A binder for the MmcQ/YjbR family DNA-binding protein of Brochothrix thermosphacta faced a chemically mixed site. Aromatic and aliphatic side chains lay among lysines and carboxylates on a surface of strands and loops, so the nonpolar groups had to be covered without leaving nearby charges short of water or a partner. All structures and binding outcomes described here were predicted by a model, and none was measured.

Target sequence: MVNAGELLKDIVSELPGAMIVHKDEWGADTFLVGGKIFAMNGTNKTGQTILTVKGLPSDNEELVELNTAISPGYYMNKTHWISILLEDESIGAPIIEKCLKQSYQLIYDKLTKKMKAEINEG

The starting design was a 71-residue minibinder with three helices: QSLDRKLTAKERREIIQRIAKAFGKYMRENAGEEDYANDVVEIPIVTIGGNYSDERLIRSLAMVLEEEANQ

Here is the predicted structure of the unmutated complex.
């Protein structure tokens, strides 16, 4: 059984410039780098805890096909984003870490040179 | 001190619509066009009247409403 809250915080602590901002308005944590969202941790309509992350469309398609606990993203573009049921027994730390880091990298890579420089100086 | 509020179905719909507008604004400001743009997306809907959220959701929405009224 994975303690998702601690796992997510540990992973984010290793990602340059990444921060977690809680939004009381809709009860979710948003994960930002350079002011851009790379993940959202909240709940779905039935109260299950999900992590929504960006991925390459072909990777996303494979993940959804192979994992019943992974679906096209809630709240985001469904080609580019997936949602992971964090409480599902089939979901372990390795897949969460891989998906979250890949999402961070995809968003980071599209930041301006100025923003990347500011992140690397800190 | 807790707030003891009873919401009608109309009031709940109006609150949900305001959450959806605020969420959409936040996403357009902090997400790229391929990540959010051009599609209506569902908002994250927390339970109203559940253990965590009835008072906290109401307080969050009241803050948003007050900010908009003061513009």

## Round 1: F23L and R56N

In the binder's first helix, Phe23 lay against target Trp26 and Met40, while Arg56, in its third, had no lasting partner. With F23L and R56N, the variant scored below the start, which remained the working design. It could not be placed reliably on the target. Leucine may have covered the nonpolar patch less well than a ring, although its effect was not isolated.

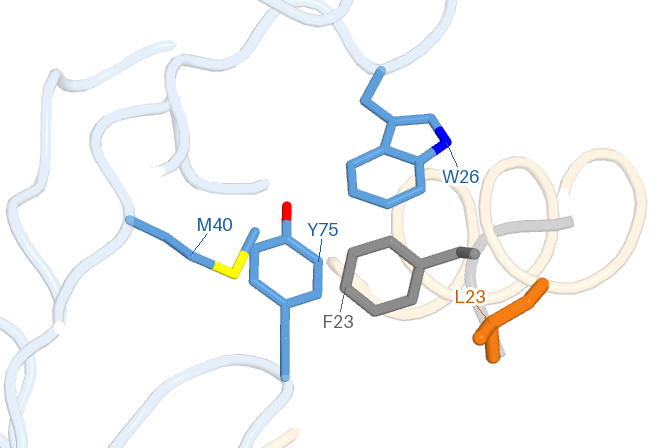
F23L beside target Trp26, Met40 and Tyr75, with the old side chain in gray, the new one in orange and target residues in blue. These views use one predicted model apiece and draw its polar contacts as dashes; only those that persist from model to model count as bonds in the text.

## Round 2: A22Q and S60D

A22Q lengthened a first-helix alanine that grazed target Trp26, and S60D charged a third-helix serine with no regular contact. The pair was predicted to be helpful and entered the working design. Gln22 hydrogen-bonded to target Trp26, Asp60 rested against target Glu25, and binder Glu67 gained a salt bridge to target Lys23 while also nearing Glu25. The new polar bonds perhaps outweighed the crowding of negative charges.

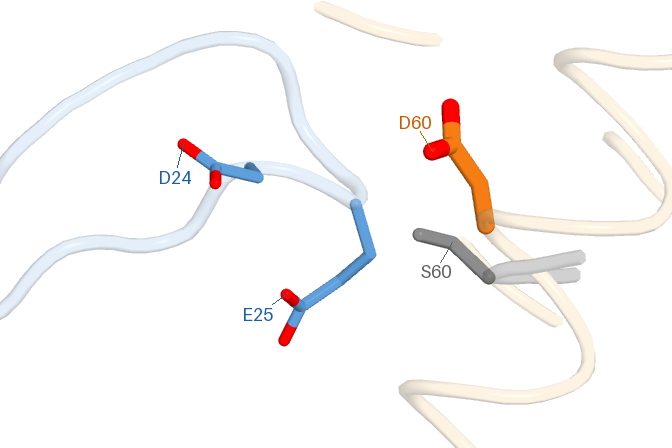
S60D with target Asp24 and Glu25.

## Round 3: Q22R and E42G

Q22R replaced the glutamine bonded to target Trp26. E42G removed a second-helix glutamate that touched target Tyr74, bonded to the backbone of target Tyr75 and paired with target Lys78. The result scored below the working design and was set aside, with no dependable binding geometry. Glycine's lack of a side chain and poor helix propensity offered one explanation, but the arginine could also have contributed.

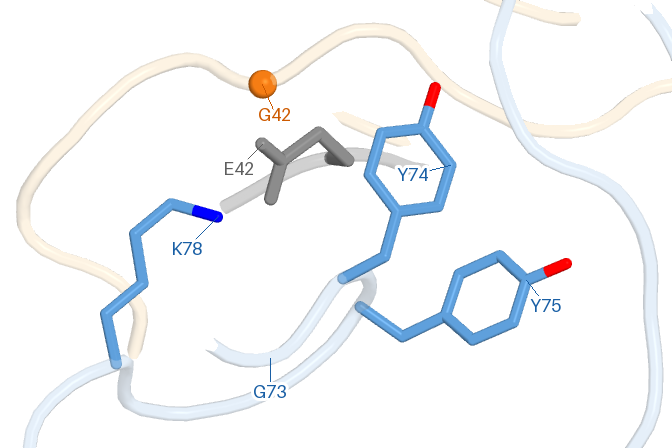
E42G laid onto the earlier design's pose, with target Gly73, Tyr74, Tyr75 and Lys78.

## Round 4: E29R and A31E

Near the end of the binder's first helix, Glu29 brushed target Lys36, and Ala31, in the following loop, brushed target Met76. Together, E29R and A31E were predicted to be very harmful and were dropped. No convincing complex emerged. Plausibly, the arginine was repelled by the lysine, or the new glutamate was costly to bury beside methionine.

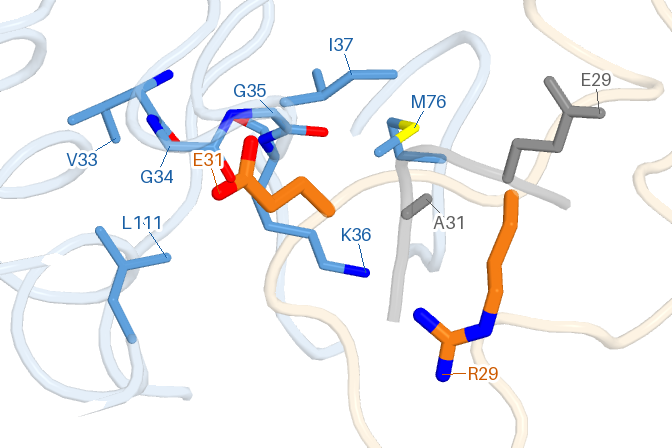
A31E and E29R laid onto the earlier design's pose, with target residues including Lys36, Ile37 and Met76.

## Round 5: Y36V and D60S

Y36V shrank a loop residue in faint contact with target Tyr75, and D60S restored serine next to target Glu25. This variant scored above the working design and replaced it. Val36 only skimmed target Met76 and Asn77, but Ser60 now hydrogen-bonded to the backbone of target Glu25. Binder Arg56 also bonded to the backbone of target Asp24, and binder Phe23 reached target Tyr75. A neutral hydroxyl probably suited this acidic loop, which suggested that Asp60 had not driven the gain in round 2.

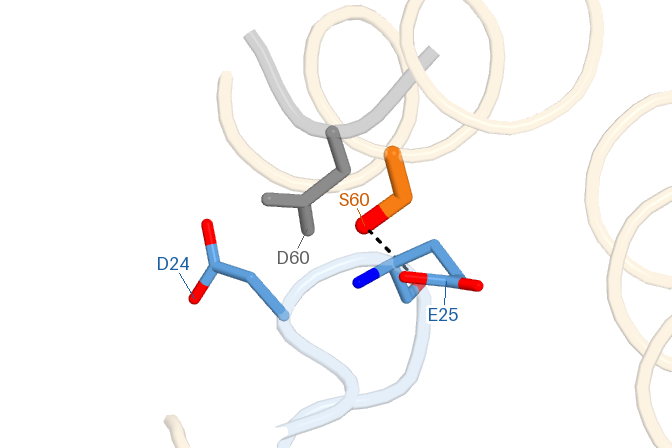
D60S with target Asp24 and Glu25.

## Round 6: P44V and I45V

Two neighbours in the binder's second helix became valine: Pro44, which leaned on target Trp26 and Tyr75, and Ile45, which had no persistent target contact. The variant scored far below the working design and was discarded. Neither valine engaged the target, and the binder shifted, separating its Tyr26 from target Ile37 and its Glu34 from target Lys54 and His80. A branched side chain may have fitted poorly at position 44, or shortening residue 45 may have disturbed the binder's own packing.

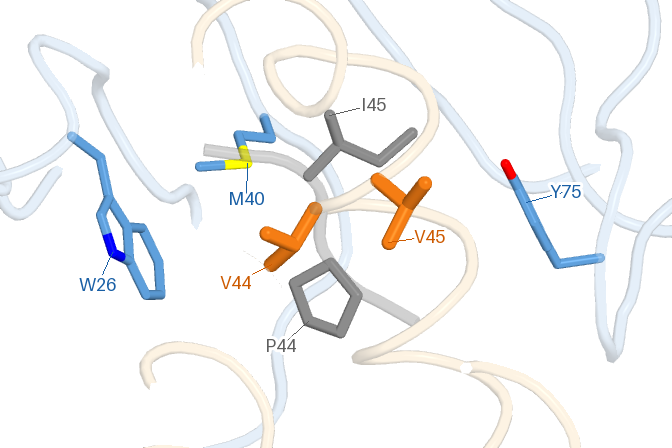
P44V and I45V with target Trp26, Met40 and Tyr75, the old binder laid onto the new pose.

## Round 7: E42R and R56H

E42R reversed a charge lying against target Tyr74, while R56H replaced the arginine that held target Asp24 by a salt bridge and a hydrogen bond to its backbone. Predicted to be very harmful, the pair was not kept. Neither new residue maintained contact, and the binder moved, gaining backbone bonds to target Tyr75 and Asn77 but losing the hold of its Ser60 on target Glu25. Release of the acidic loop was a likely cost.

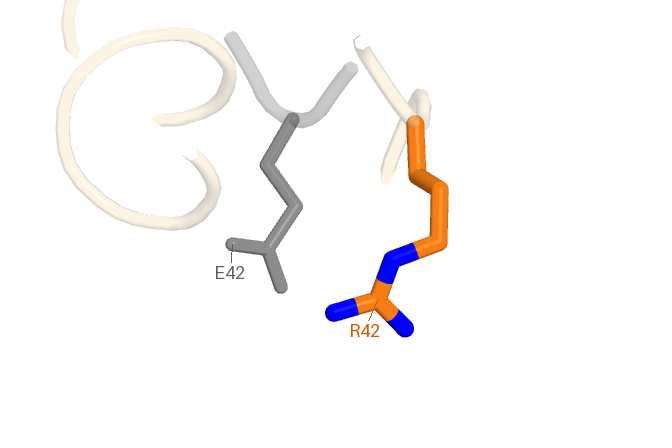
E42R, the old binder laid onto the new pose, with no target residue near enough to be drawn.

## Round 8: E34K and D35N

In the binder's first loop, Glu34 formed salt bridges with target Lys54 and Lys110 and touched target His80. Its neighbour Asp35 also paired with target Lys54, hydrogen-bonded to target Trp81 and made a backbone bond with target Asn77. E34K with D35N scored far below the working design, which stood unchanged. The model found no trustworthy placement, most likely because a positive charge now faced the lysines that the carboxylates had complemented.

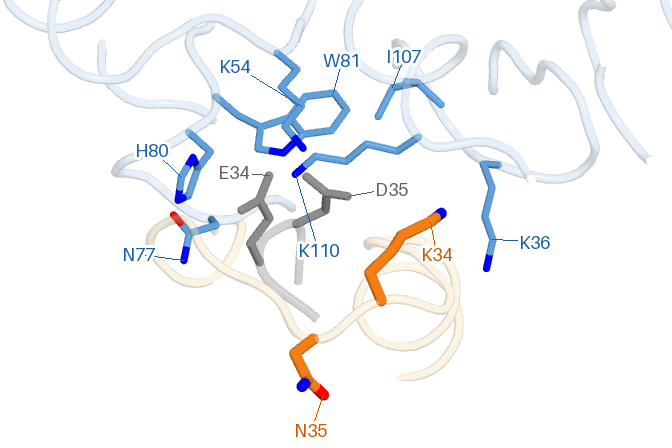
D35N and E34K laid onto the earlier design's pose, with target residues including Lys54, Asn77, His80, Trp81 and Lys110.

## Round 9: I43Y and R59V

Binder Ile43, in the second helix, made only light contact with target Tyr75, as did Arg59, in the third, with target Asp24. Combining I43Y and R59V was predicted to be harmful, and neither was retained. Tyr43 still only grazed its partner, Val59 had none, and a shift cost binder Arg56 and Ser60 their backbone bonds to the acidic loop. The larger ring apparently added little, while Arg59 may have supplied useful attraction at a distance.

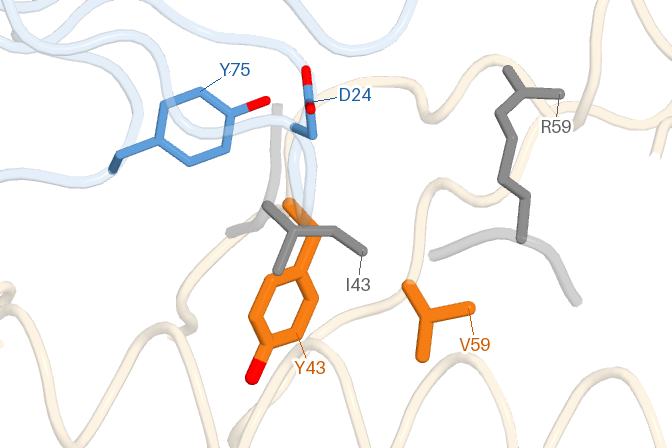
I43Y and R59V with target Asp24 and Tyr75.

## Round 10: F23I and I45L

F23I removed the ring nestled against target Trp26, Met40 and Tyr75, and I45L altered a residue without a regular target partner. The variant fell far below the working design and was abandoned, yielding no reliable complex. As in round 1, an aliphatic side chain seemed a poor substitute for phenylalanine among aromatic neighbours, though a second mutation clouded both comparisons.

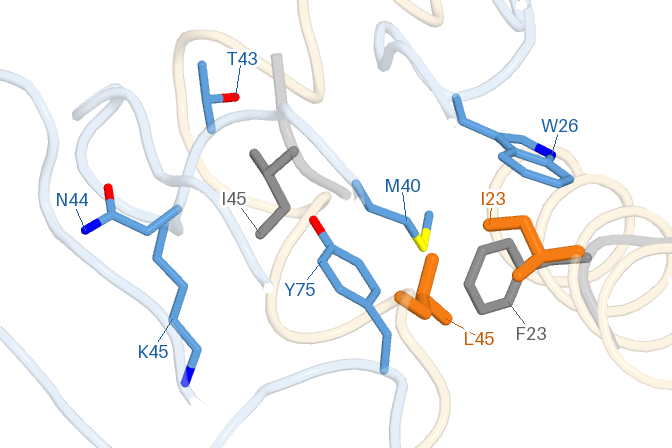
F23I and I45L with target residues including Trp26, Met40 and Tyr75.

## Round 11: Q22A and G50N

Q22A took away a glutamine by then hydrogen-bonded to target Glu25 and Trp26. G50N added a side chain late in the second helix, where glycine had skimmed target Lys45. The combination scored above the working design and was carried forward. Ala22 merely brushed target Trp26, but Asn50 bonded to the backbone of target Lys45, and binder Ile43 and Thr47 engaged target Tyr74. Binder Tyr26 lost its bond to target Thr30 and its contact with target Ile37. Firmer seating of the second helix presumably more than compensated.

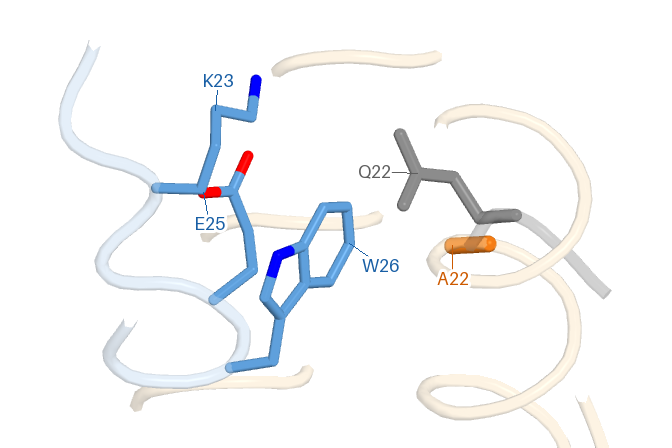
Q22A with target Lys23, Glu25 and Trp26.

## Round 12: N30I and R59Y

Binder Asn30, closing the first helix, lay on target Ile37 and shared a backbone hydrogen bond with it, whereas Arg59 now had no stable contact. N30I with R59Y was predicted to be very harmful and was rejected. Ile30 kept those contacts and added target Leu32, while Tyr59 found no partner. The binder nevertheless shifted, pulling its Ile43 off target Tyr74 and Tyr75 and its Val46 off target Lys45. Extra local packing may have come at the second helix's expense.

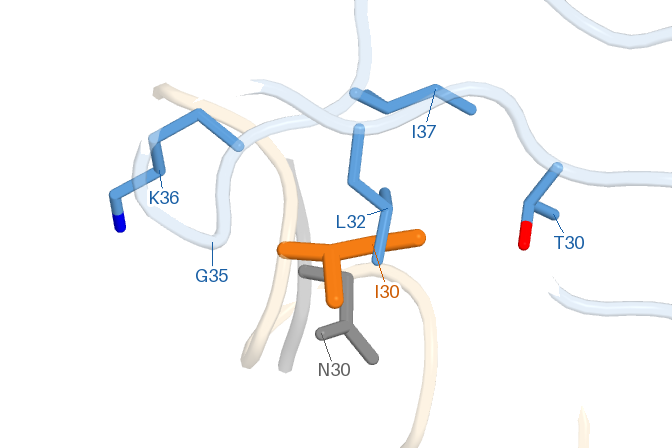
N30I with target Thr30, Leu32, Gly35, Lys36 and Ile37.

## Round 13: N38P and P44A

N38P put a proline into the binder's first loop, and P44A took one out of its second helix. At this stage neither old residue touched the target consistently. The variant scored far above the working design and succeeded it. Pro38 made no lasting contact and Ala44 only grazed target Tyr75, so their own contacts did not explain the gain. Elsewhere, binder Tyr26 regained its bond to target Thr30, and binder Ala31 and Val40 settled on target Ile37 and Tyr75, respectively. Alanine may have regularized the helix while remaining smaller than the valine of round 6, and proline may have stiffened the loop.

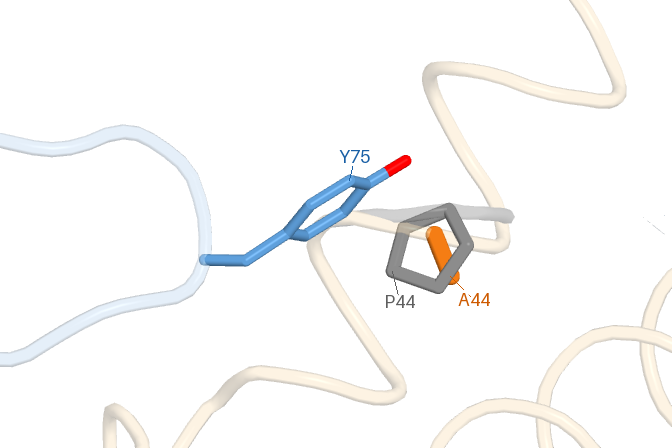
P44A with target Tyr75.

## Round 14: N30D and E67K

N30D charged the asparagine bound to target Ile37, and E67K reversed a third-helix charge close to target Glu25. The prediction was that the pair would be very harmful, so the working design was retained. Asp30 still touched target Ile37 but lacked the backbone bond, Lys67 formed no steady salt bridge, and binder Arg56 lost its bond to target Asp24. Taken with round 12, this hinted that position 30 preferred a neutral, polar side chain.

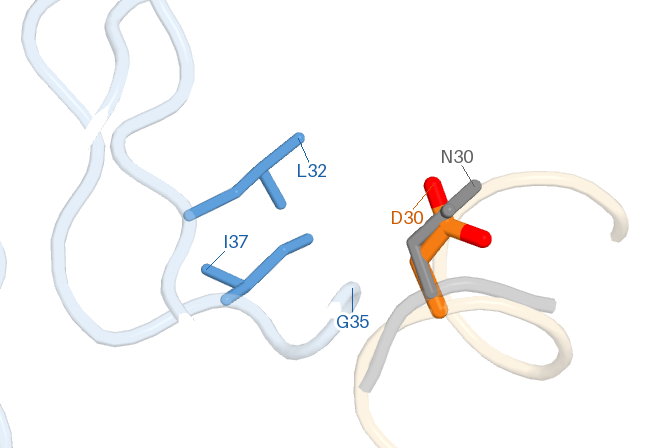
N30D with target Leu32, Gly35 and Ile37.

## Round 15: A22G and T47I

A22G trimmed the alanine at the edge of target Trp26. T47I replaced a second-helix threonine that touched target Lys45 and hydrogen-bonded to target Tyr74. The variant scored below the working design and went no further. Gly22 kept its faint contact, and Ile47 spread over target Asn44, Lys45, Tyr74 and Tyr75 without the hydrogen bond. Despite new polar contacts elsewhere, binder Ile43 left target Tyr74 and binder Arg56 lost its bond to target Asp24. Broader packing perhaps could not replace the hydroxyl, or glycine loosened the first helix.

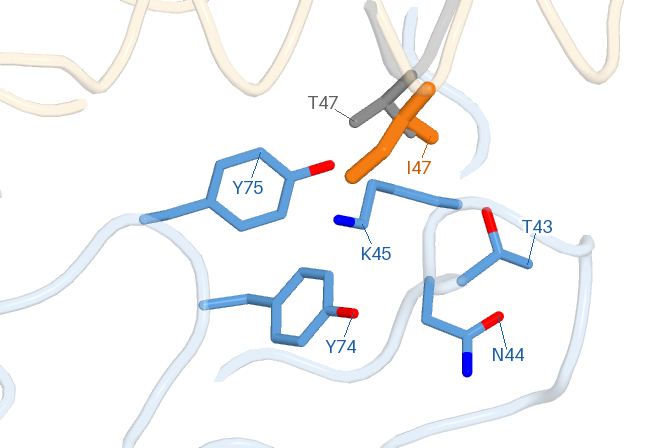
T47I with target Thr43, Asn44, Lys45, Tyr74 and Tyr75.

## Round 16: V40G and L61K

V40G removed a second-helix side chain resting on target Tyr75, and L61K charged a third-helix leucine with no sustained target contact. These mutations were predicted to be very harmful and were left out. Gly40 scarcely reached target Tyr75, and Lys61 only brushed target Glu25. Binder Ala31, Ala37 and Arg56 lost interactions, although binder Tyr26 regained target Ile37. Valine may have braced the adjoining loop, and lysine may have disrupted the binder's core.

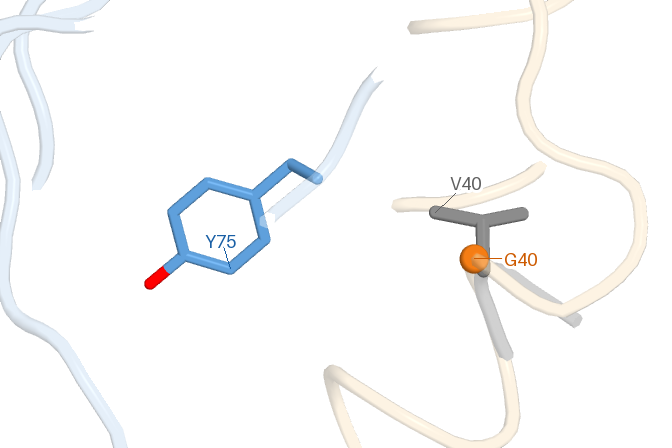
V40G with target Tyr75.

## The final design and the preferences of the site

The best design came from round 13 and scored far above the start, from which it differed by Y36V, N38P, P44A and G50N. Its interface was predicted with confidence.

Final sequence: QSLDRKLTAKERREIIQRIAKAFGKYMRENAGEEDVAPDVVEIAIVTIGNNYSDERLIRSLAMVLEEEANQ

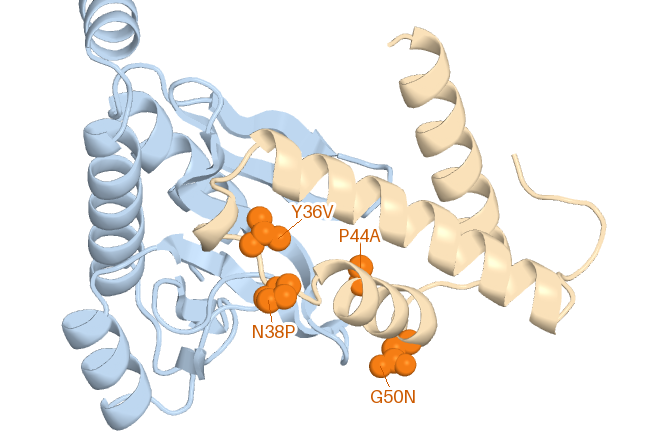
The whole final complex, with the target in pale blue, the binder in pale orange and side chains that differ from the start as orange spheres.

Because mutations came in pairs, preferences at single positions remained inferences. In the binder's first helix, the predictions favored an aromatic Phe23 against target Trp26, Met40 and Tyr75, supported by binder Tyr26 and Met27, and a neutral Asn30 beside target Ile37. They favored an acidic loop at binder positions 34 and 35, with Asp35 engaging target Lys54, Asn77 and Trp81. Along the second helix, nonpolar Val40 and Ile43 covered the target's tyrosines, while polar Thr47 and Asn50 supplied hydrogen bonds. In the third, basic Arg56 and neutral Ser60 bonded to the backbone of target Asp24 and Glu25.

The predictions disfavored aliphatic residues at binder position 23, charge reversal in the binder's acidic loop, glycine within helices, and nonpolar bulk in place of polar contacts. They strongly favored proline at position 38 together with alanine at 44, which suggested that this target rewarded a well-shaped binder backbone as well as complementary side chains.